Substitutions in a minibinder against a glutamine amidotransferase domain-containing protein

The target is a glutamine amidotransferase domain-containing protein from Mesangiospermae.

Target sequence: MRKKVLGICFGHQVLCRALGGKVGKAYTGWDIGLRKVRIVKDFSPCAFLDSLDEIPPALSIIECHQDEVWEVPVGAEVIAFSDKTRVEMFIIGDHILGIQGHPEYTKDILNNLIDRLLTNDSIEKGFAEDVKSKLQLAEPDRKCWQRMCKMFLNGR

Starting binder sequence: NAEEVNEEVEAQALRAVRDVLENGPDPPYVLAGEPVIDEDDGDVHLAFALSRIKGGRVRILDQAPMPPEMLRIFMDFLEAVAADDDDDQ

Computed backbone of the complex, before any changes:
């Protein structure tokens, strides 16, 4: 029985732990911002990975997390990474997919989160201003992430 | 405190996802979660929702409460992903 399970952000981490991987504090601290995620193709074919040829090799996604996957489960493949987070996506077969970022977020959502984190002193003003200024320069690839998630959940 | 609450939320999410992996029906599942700022103590807490997609419909099976606006955003995303013919592609 191969139930498809998609884990997003905290769900990516919990899914990893449930299957025997390791999660801990992000090595570089908070990953907050618009992050370029690079998709890694390998030689372990499955329908979903083959369909990634229709997806650009690098995609921008909104990130907001303090923890990260340290070790993927046995049998998993790391299929995406970024400059800040070594495991941005992992897959097991064609039925388990984890995504560390937030394909559902918009820039407005992240700006509101940044304001709240600044108000509670979780992040510094200079850092918040830097992230906000960089957010103005680009857009998350929301339709690509939505298509990728749809292809996974509906695919074979 | 925040650490104890987050440990309980993680344990809840782990139990929920392990249950669907072992016992759940065939339709796909989505486990999503995020940091949230607790209004009462000002600290960062964890929230999550475990959802099942069946017949193009999304049902929440378990959660540690998200702020309502964030849950609506997550649900909107899942409905878009669940809709087979919503996009022409």
């Amino acid at each position: 029985m191969r139930k498809k399970v998609l884990g997003i952000c905290f769900g990516h981490q919990v899914l990893c732990r449930a299957l025997g991987g390791k999660v801990g504090k992000a090595y570089t601290g908070w990953d907050i911002g618009l992050r370029k995620v690079r998709i890694v193709k390998d030689f372990s074919p499955c329908a979903f990975l083959d369909s990634l040829d229709e997806i650009p090799p690098a995609l921008s996604i909104i990130e907001c997390h303090q923890d990260e996957v340290w070790e993927v489960p046995v049998g998993a493949e790391v299929i995406a990474f970024s400059d800040k987070t070594r495991v941005e996506m992992f897959i097991i077969g064609d039925h388990i997919l984890g995504i560390q970022g937030h394909p559902e977020y918009t820039k407005d959502i992240l700006n509101n989160l940044i304001d709240r984190l600044l108000t509670n002193d979780s992040i510094e003003k200079g850092f918040a201003e830097d992230v906000k200024s960089k957010l103005q320069l680009a857009e998350p690839d929301r339709k690509c992430w939505q298509r990728m998630c749809k292809m996974f959940l509906n695919g074979r | 405190n925040a650490e104890e609450v987050n440990e309980e939320v993680e344990a809840q999410a782990l139990r929920a996802v392990r249950d669907v992996l072992e016992n759940g029906p065939d339709p796909p599942y989505v486990l999503a979660g995020e940091p949230v700022i607790d209004e009462d103590d000002g600290d960062v807490h964890l929230a999550f929702a475990l959802s099942r997609i069946k017949g193009g419909r999304v049902r929440i099976l378990d959660q540690a409460p998200m702020p309502p606006e964030m849950l609506r955003i997550f649900m909107d995303f899942l409905e878009a992903v669940a809709a087979d013919d919503d996009d022409d592609q």

Every structure and outcome here comes from computational prediction, and none is measured in an assay.

1. Is the variant with Y29N and I37V a stronger binder than the starting design, the first baseline? No, it is predicted to be weaker. Both positions lie on the binder's first strand. N29 keeps the backbone hydrogen bonds to target K4 and L6 but loses the tyrosine's packing against target K3. V37 still touches target R116, while trading target L117 for N120. Smaller side chains may cover the target less well, although this round cannot separate the two substitutions.

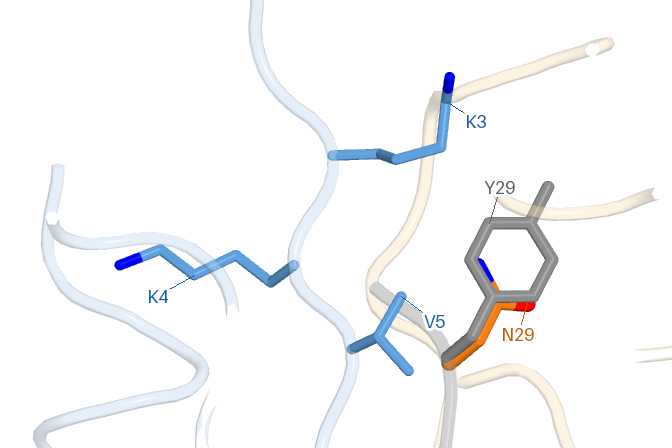
Y29N is shown with the old side chain in gray, the new one in orange, and target K3, K4 and V5 in blue. Here and below, any dashes link polar atoms that lie close in one sampled model; the text follows the consensus of the predictions, so the two can differ.

2. What is the effect of V44F with F48N on binding? Negative, and the predicted loss is large. On the binder's second strand, V44 only grazes target L117, N120 and S122, and F44 finds no lasting contact. N48 still meets target F10, but a polar amide is probably a poor replacement for an aromatic partner to that ring. Binder Y29 and A32 also lose their packing on target K3 and I8, respectively. Either substitution could be responsible, and neither is kept.

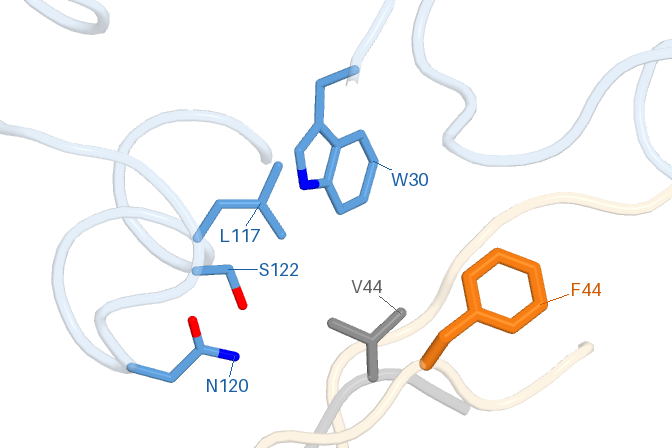
V44F is shown with target W30, L117, N120 and S122.

3. Is the binder improved by A47P? It appears not; predicted binding worsens. Alanine and proline alike only brush target F10 from this second-strand position. Elsewhere, binder E34 gains packing on target Y105, while binder M70 loses it on target I109. Proline restricts the backbone and lacks an amide hydrogen, so a disturbed strand is a plausible cause.

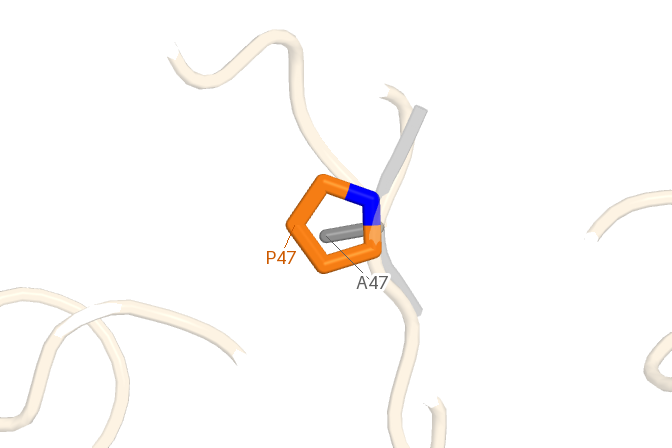
A47P is shown with no target residue near enough to draw.

4. Does L21F improve or worsen binding? Neither; the prediction looks neutral. L21, on the binder's first helix, rests against target L19, and the larger phenylalanine also reaches target V5, L15 and I96. Meanwhile, binder R18 loses its packing on target A18, as does binder Y29 on target K3. The hydrophobic patch seems to have room for a ring, but the gains and losses may cancel. The baseline keeps L21.

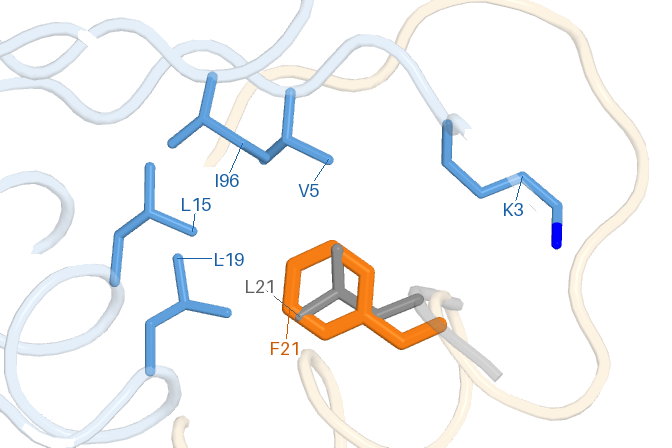
L21F is shown with target K3, V5, L15, L19 and I96.

5. Is the V44I variant a stronger binder? No, it is expected to bind about as well. The extra carbon turns a marginal second-strand contact into packing against target W30 and L117, a reasonable setting for an aliphatic side chain. Binder V81, however, no longer rests on target L153. The closer local fit brings no net advantage, and the baseline stands.

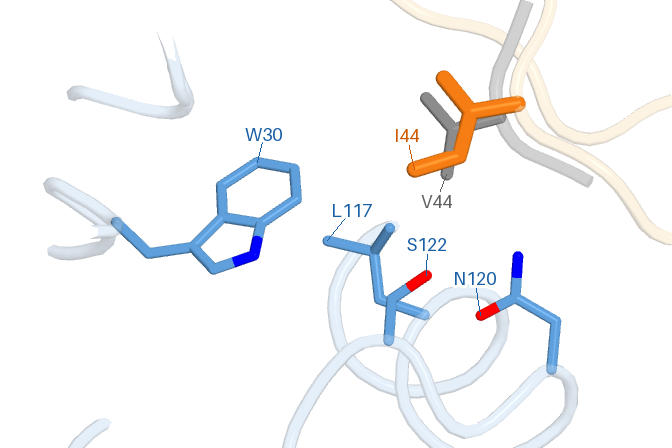
V44I is shown with target W30, L117, N120 and S122.

6. What does A47R do to binding? Nothing much: the computed effect is neutral. Arginine, like alanine, scarcely reaches target F10, though binder A13 loses its packing on that ring and binder A32 on target I8. Tolerance of a long, charged side chain here supports the idea that proline's trouble in round 3 lies in the backbone. The substitution is not carried forward.

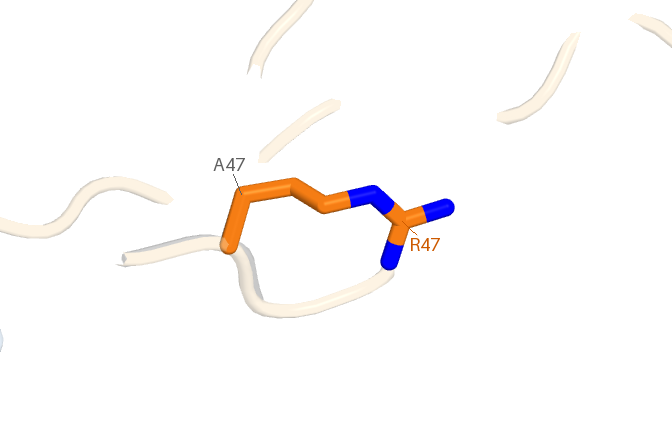
A47R is shown with no target residue within drawing range.

7. Is the binder improved by A83G? It appears not; predicted binding hardly changes. This residue sits in the loop after the binder's second helix and hydrogen-bonds to target K150 through its backbone, which glycine can do as readily as alanine. Binder V81 adds a contact with target Q146, without evident benefit. The baseline keeps A83.

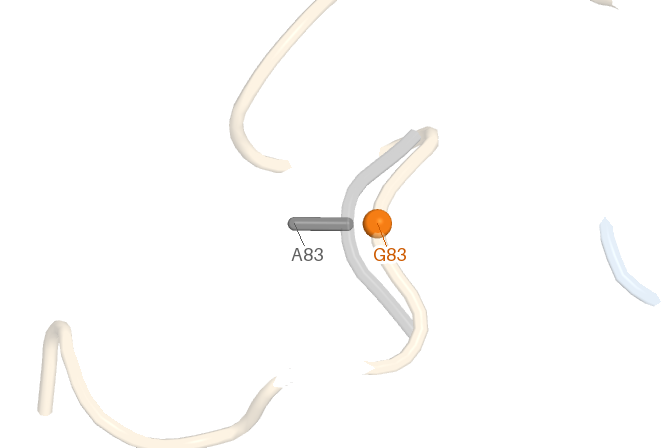
A83G is shown without target residues, as none lies close enough.

8. Do L21D and F48L together improve or worsen binding? They worsen it greatly, by prediction. D21 gives up the contact with target L19, whereas L48 still lies against target F10. Along the binder's first helix, E10 and A13 lose their packing on target F10, and binder L14 loses target V14. New interactions of binder D19 and D26 with target K3, including a salt bridge from D26, do not compensate. A carboxylate facing a hydrophobic patch may dislodge the helix, but losing the ring at position 48 could also matter.

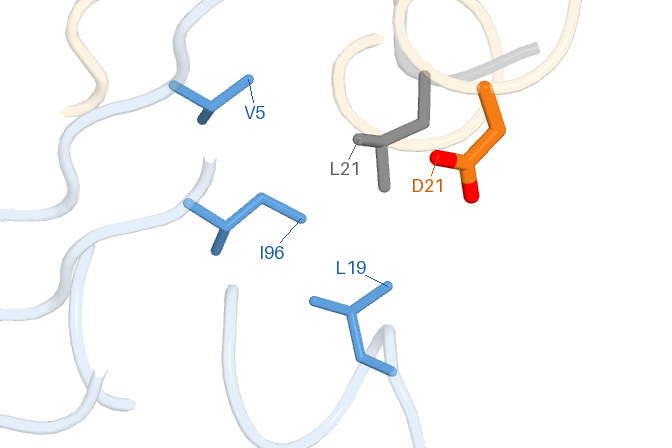
L21D is shown with target V5, L19 and I96.

9. Is the variant with G33Q and P35F a stronger binder? No, it is modelled as weaker. On the binder's first strand, G33 forms backbone hydrogen bonds with target I8 and F10, and P35 sits against target W30. Q33 loses those bonds and only skims target I8 and G11, while F35 has no stable contact. Binder V17 gains target V14, but binder Y29 and V81 lose packing on target K3 and L153. This stretch may lack room for bulk at one or both positions.

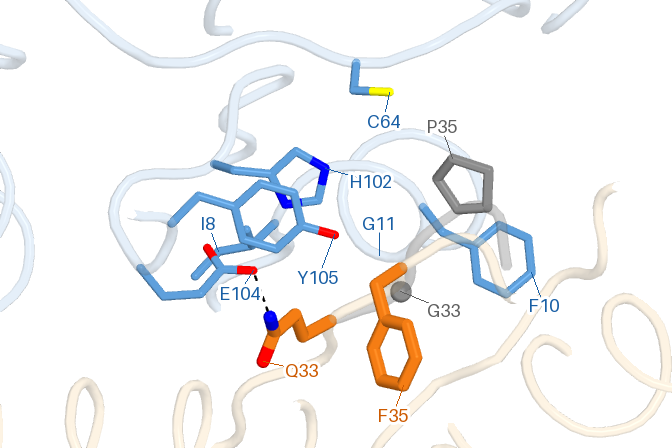
G33Q and P35F are shown with target I8, F10, G11, C64, H102, E104 and Y105.

10. What is the effect of A13K? Negative, with a large predicted drop. A13, on the binder's first helix, tucks against target F10 and V14. Lysine touches the same residues, but the binder's first strand suffers: L31 loses its packing on target G11 and V14, and A32 on target I8. Binder V17 gains target L15 and A18, and binder F77 gains target I8, to no avail. A long, charged side chain probably crowds a nonpolar space suited to a methyl group.

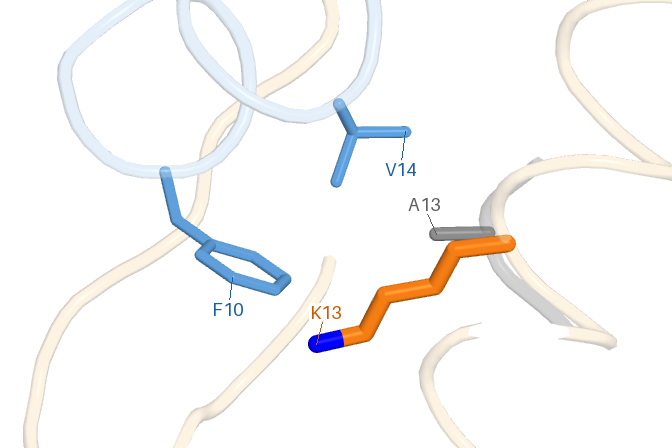
A13K is shown with target F10 and V14.

11. Is the binder improved by L14M? It appears not; the prediction is about the same. From the first helix, methionine covers target V14, R17 and A18 just as leucine does. Both side chains are hydrophobic and of similar size, which likely makes them interchangeable here. The starting design is still the baseline.

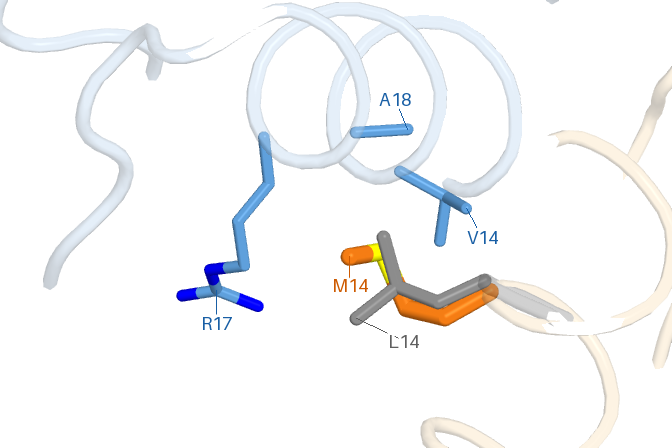
L14M is shown with target V14, R17 and A18.

12. Does E34G improve or worsen binding? It improves it, according to the prediction. E34, on the binder's first strand, hydrogen-bonds to target Y105 but holds its negative charge close to target E104. Glycine removes both interactions and makes only light contact with target C9 and F10, while binder V44 gains packing on target L117. Relief of charge repulsion plausibly outweighs the lost hydrogen bond, though glycine's small size or flexibility may also help. This variant becomes the baseline.

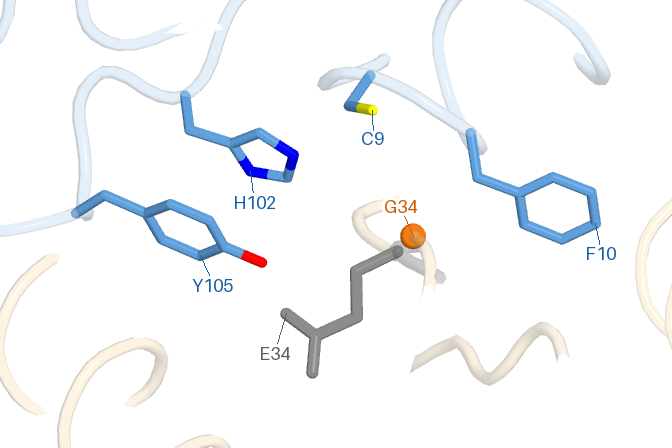
E34G is shown with target C9, F10, H102 and Y105.

13. Is the variant with E22D and G42S a stronger binder? No, it is predicted to bind about as well as the new baseline. Position 22, on the binder's first helix, has no persistent target contact with either acid. On the second strand, S42 loses the backbone hydrogen bond that G42 makes to target N120, which suggests that this bond is dispensable. Neither substitution is kept.

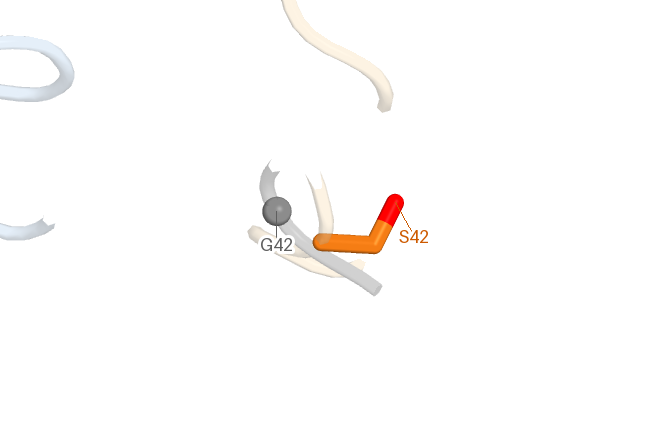
G42S is shown with no target residue close enough to appear.

14. What is the effect of D84S? Neutral, as computed. In the binder's acidic tail, aspartate just grazes target K150, and serine just grazes target N154. Neither side chain is much engaged, which probably explains why removing the charge matters so little. The baseline is unchanged.

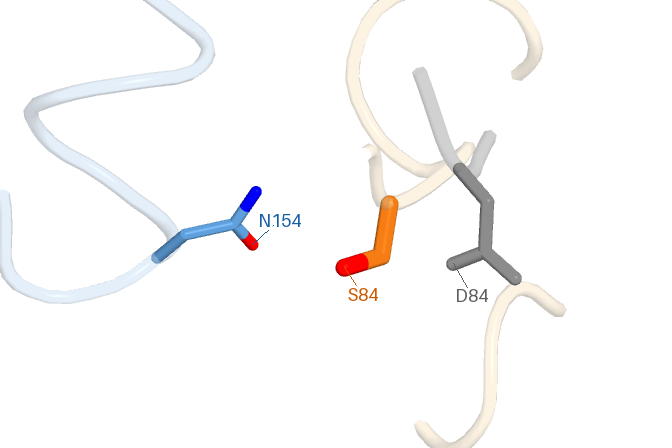
D84S is shown with target N154.

15. Is the binder improved by G33I with M70V? It appears not; modelled binding worsens. I33 keeps the first strand's backbone hydrogen bond to target F10 but loses the one to target I8. On the binder's second helix, M70 leans on target Y105, whereas the shorter valine hardly reaches target Y105 and I109. Binder V17 and V44 gain contacts with target V14 and L113, respectively, without making up the difference. As in round 9, replacing G33 goes with poorer backbone pairing, but a second substitution again prevents assigning the blame.

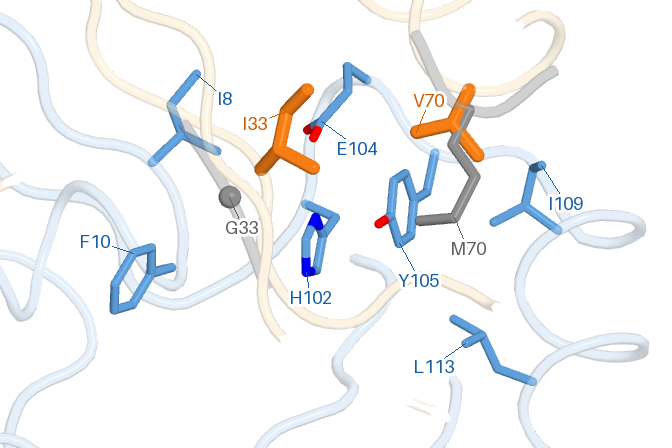
G33I and M70V are shown with target I8, F10, H102, E104, Y105, I109 and L113.

16. Do P27A and I37V together improve or worsen binding? They improve predicted binding, and both join the baseline. In the loop before the binder's first strand, P27 only brushes target K4, whereas A27 pairs with it backbone to backbone. Alanine has the amide hydrogen that proline lacks, so it may let the strand pairing extend. V37 packs against target R116 and L117, where I37 in the previous baseline has only R116. Binder D26, P28 and I73 gain target R2, M1 and Y105, respectively, while binder V44 and V81 lose target L117 and C149. I37V also appears in the losing pair of round 1, which makes P27A a tempting explanation, but neither is tested alone.

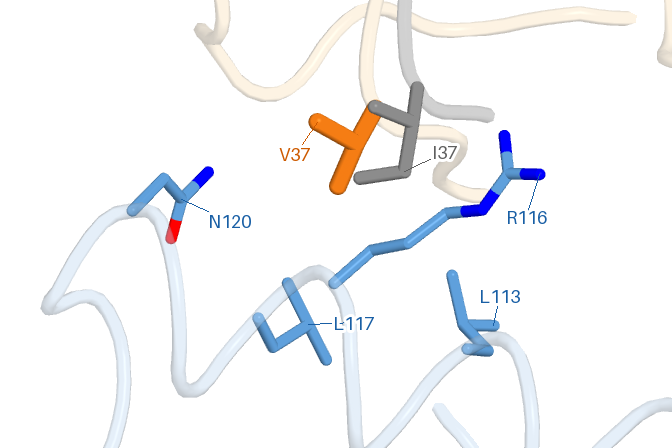
I37V is shown with target L113, R116, L117 and N120.

17. Is the L46V variant a stronger binder? No, it is expected to bind about as well. Valine preserves this second-strand position's contact with target F10, although binder V9 slips off the same ring. A smaller hydrophobic side chain seems sufficient here, but it offers no gain, so the baseline keeps L46.

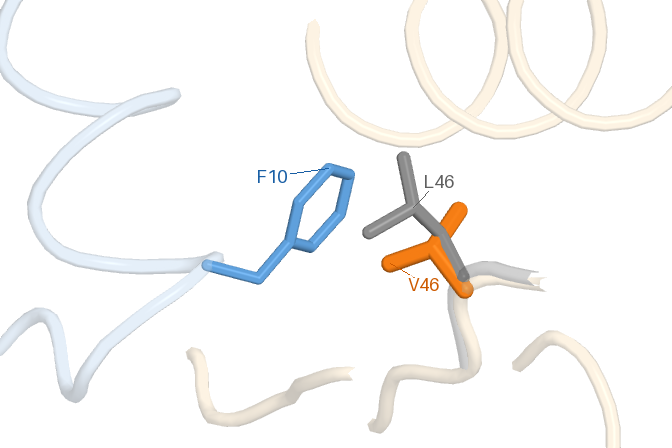
L46V is shown with target F10.

The best design overall comes from round 16. It carries P27A, E34G and I37V, and is predicted to bind better than the starting design, with a confidently modelled interface.

Final binder sequence: NAEEVNEEVEAQALRAVRDVLENGPDAPYVLAGGPVVDEDDGDVHLAFALSRIKGGRVRILDQAPMPPEMLRIFMDFLEAVAADDDDDQ

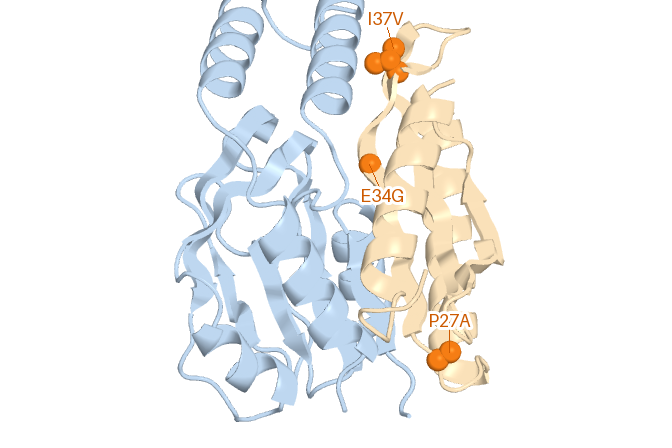
The whole final complex is shown with the target in pale blue, the binder in pale orange, and the side chains that differ from the start as orange spheres.

Against this target, the predictions favor a binder built around strand pairing. Binder A27, Y29, L31 and G33 form backbone hydrogen bonds along target K4, L6, I8 and F10. The favored strand keeps glycine at 33 and proline at 35, beside target W30, and has glycine at 34 in place of an acid near target E104. Alanine at 27 and valine at 37, the latter against target R116 and L117, are favored as a pair.

Around that strand, the predictions favor mostly nonpolar packing. Binder position 13 suits a small side chain against target F10 and V14, while positions 14, 21 and 46 each accept more than one hydrophobic residue. The best design also retains F48 against target F10, M70 and I73 against target Y105 and I109, and F77 and V81 along the target helix that includes Q146 and L153. Binder positions 22, 42, 83 and 84 seem indifferent to the modest changes tried.

The clearest things to avoid, by prediction, are lysine at binder position 13, glutamate at 34 and proline at 47. Paired substitutions also warn, less decisively, against aspartate at 21, bulky side chains at 33 or 35, phenylalanine at 44, a shorter side chain at 70, and loss of the aromatic rings at 29 and 48.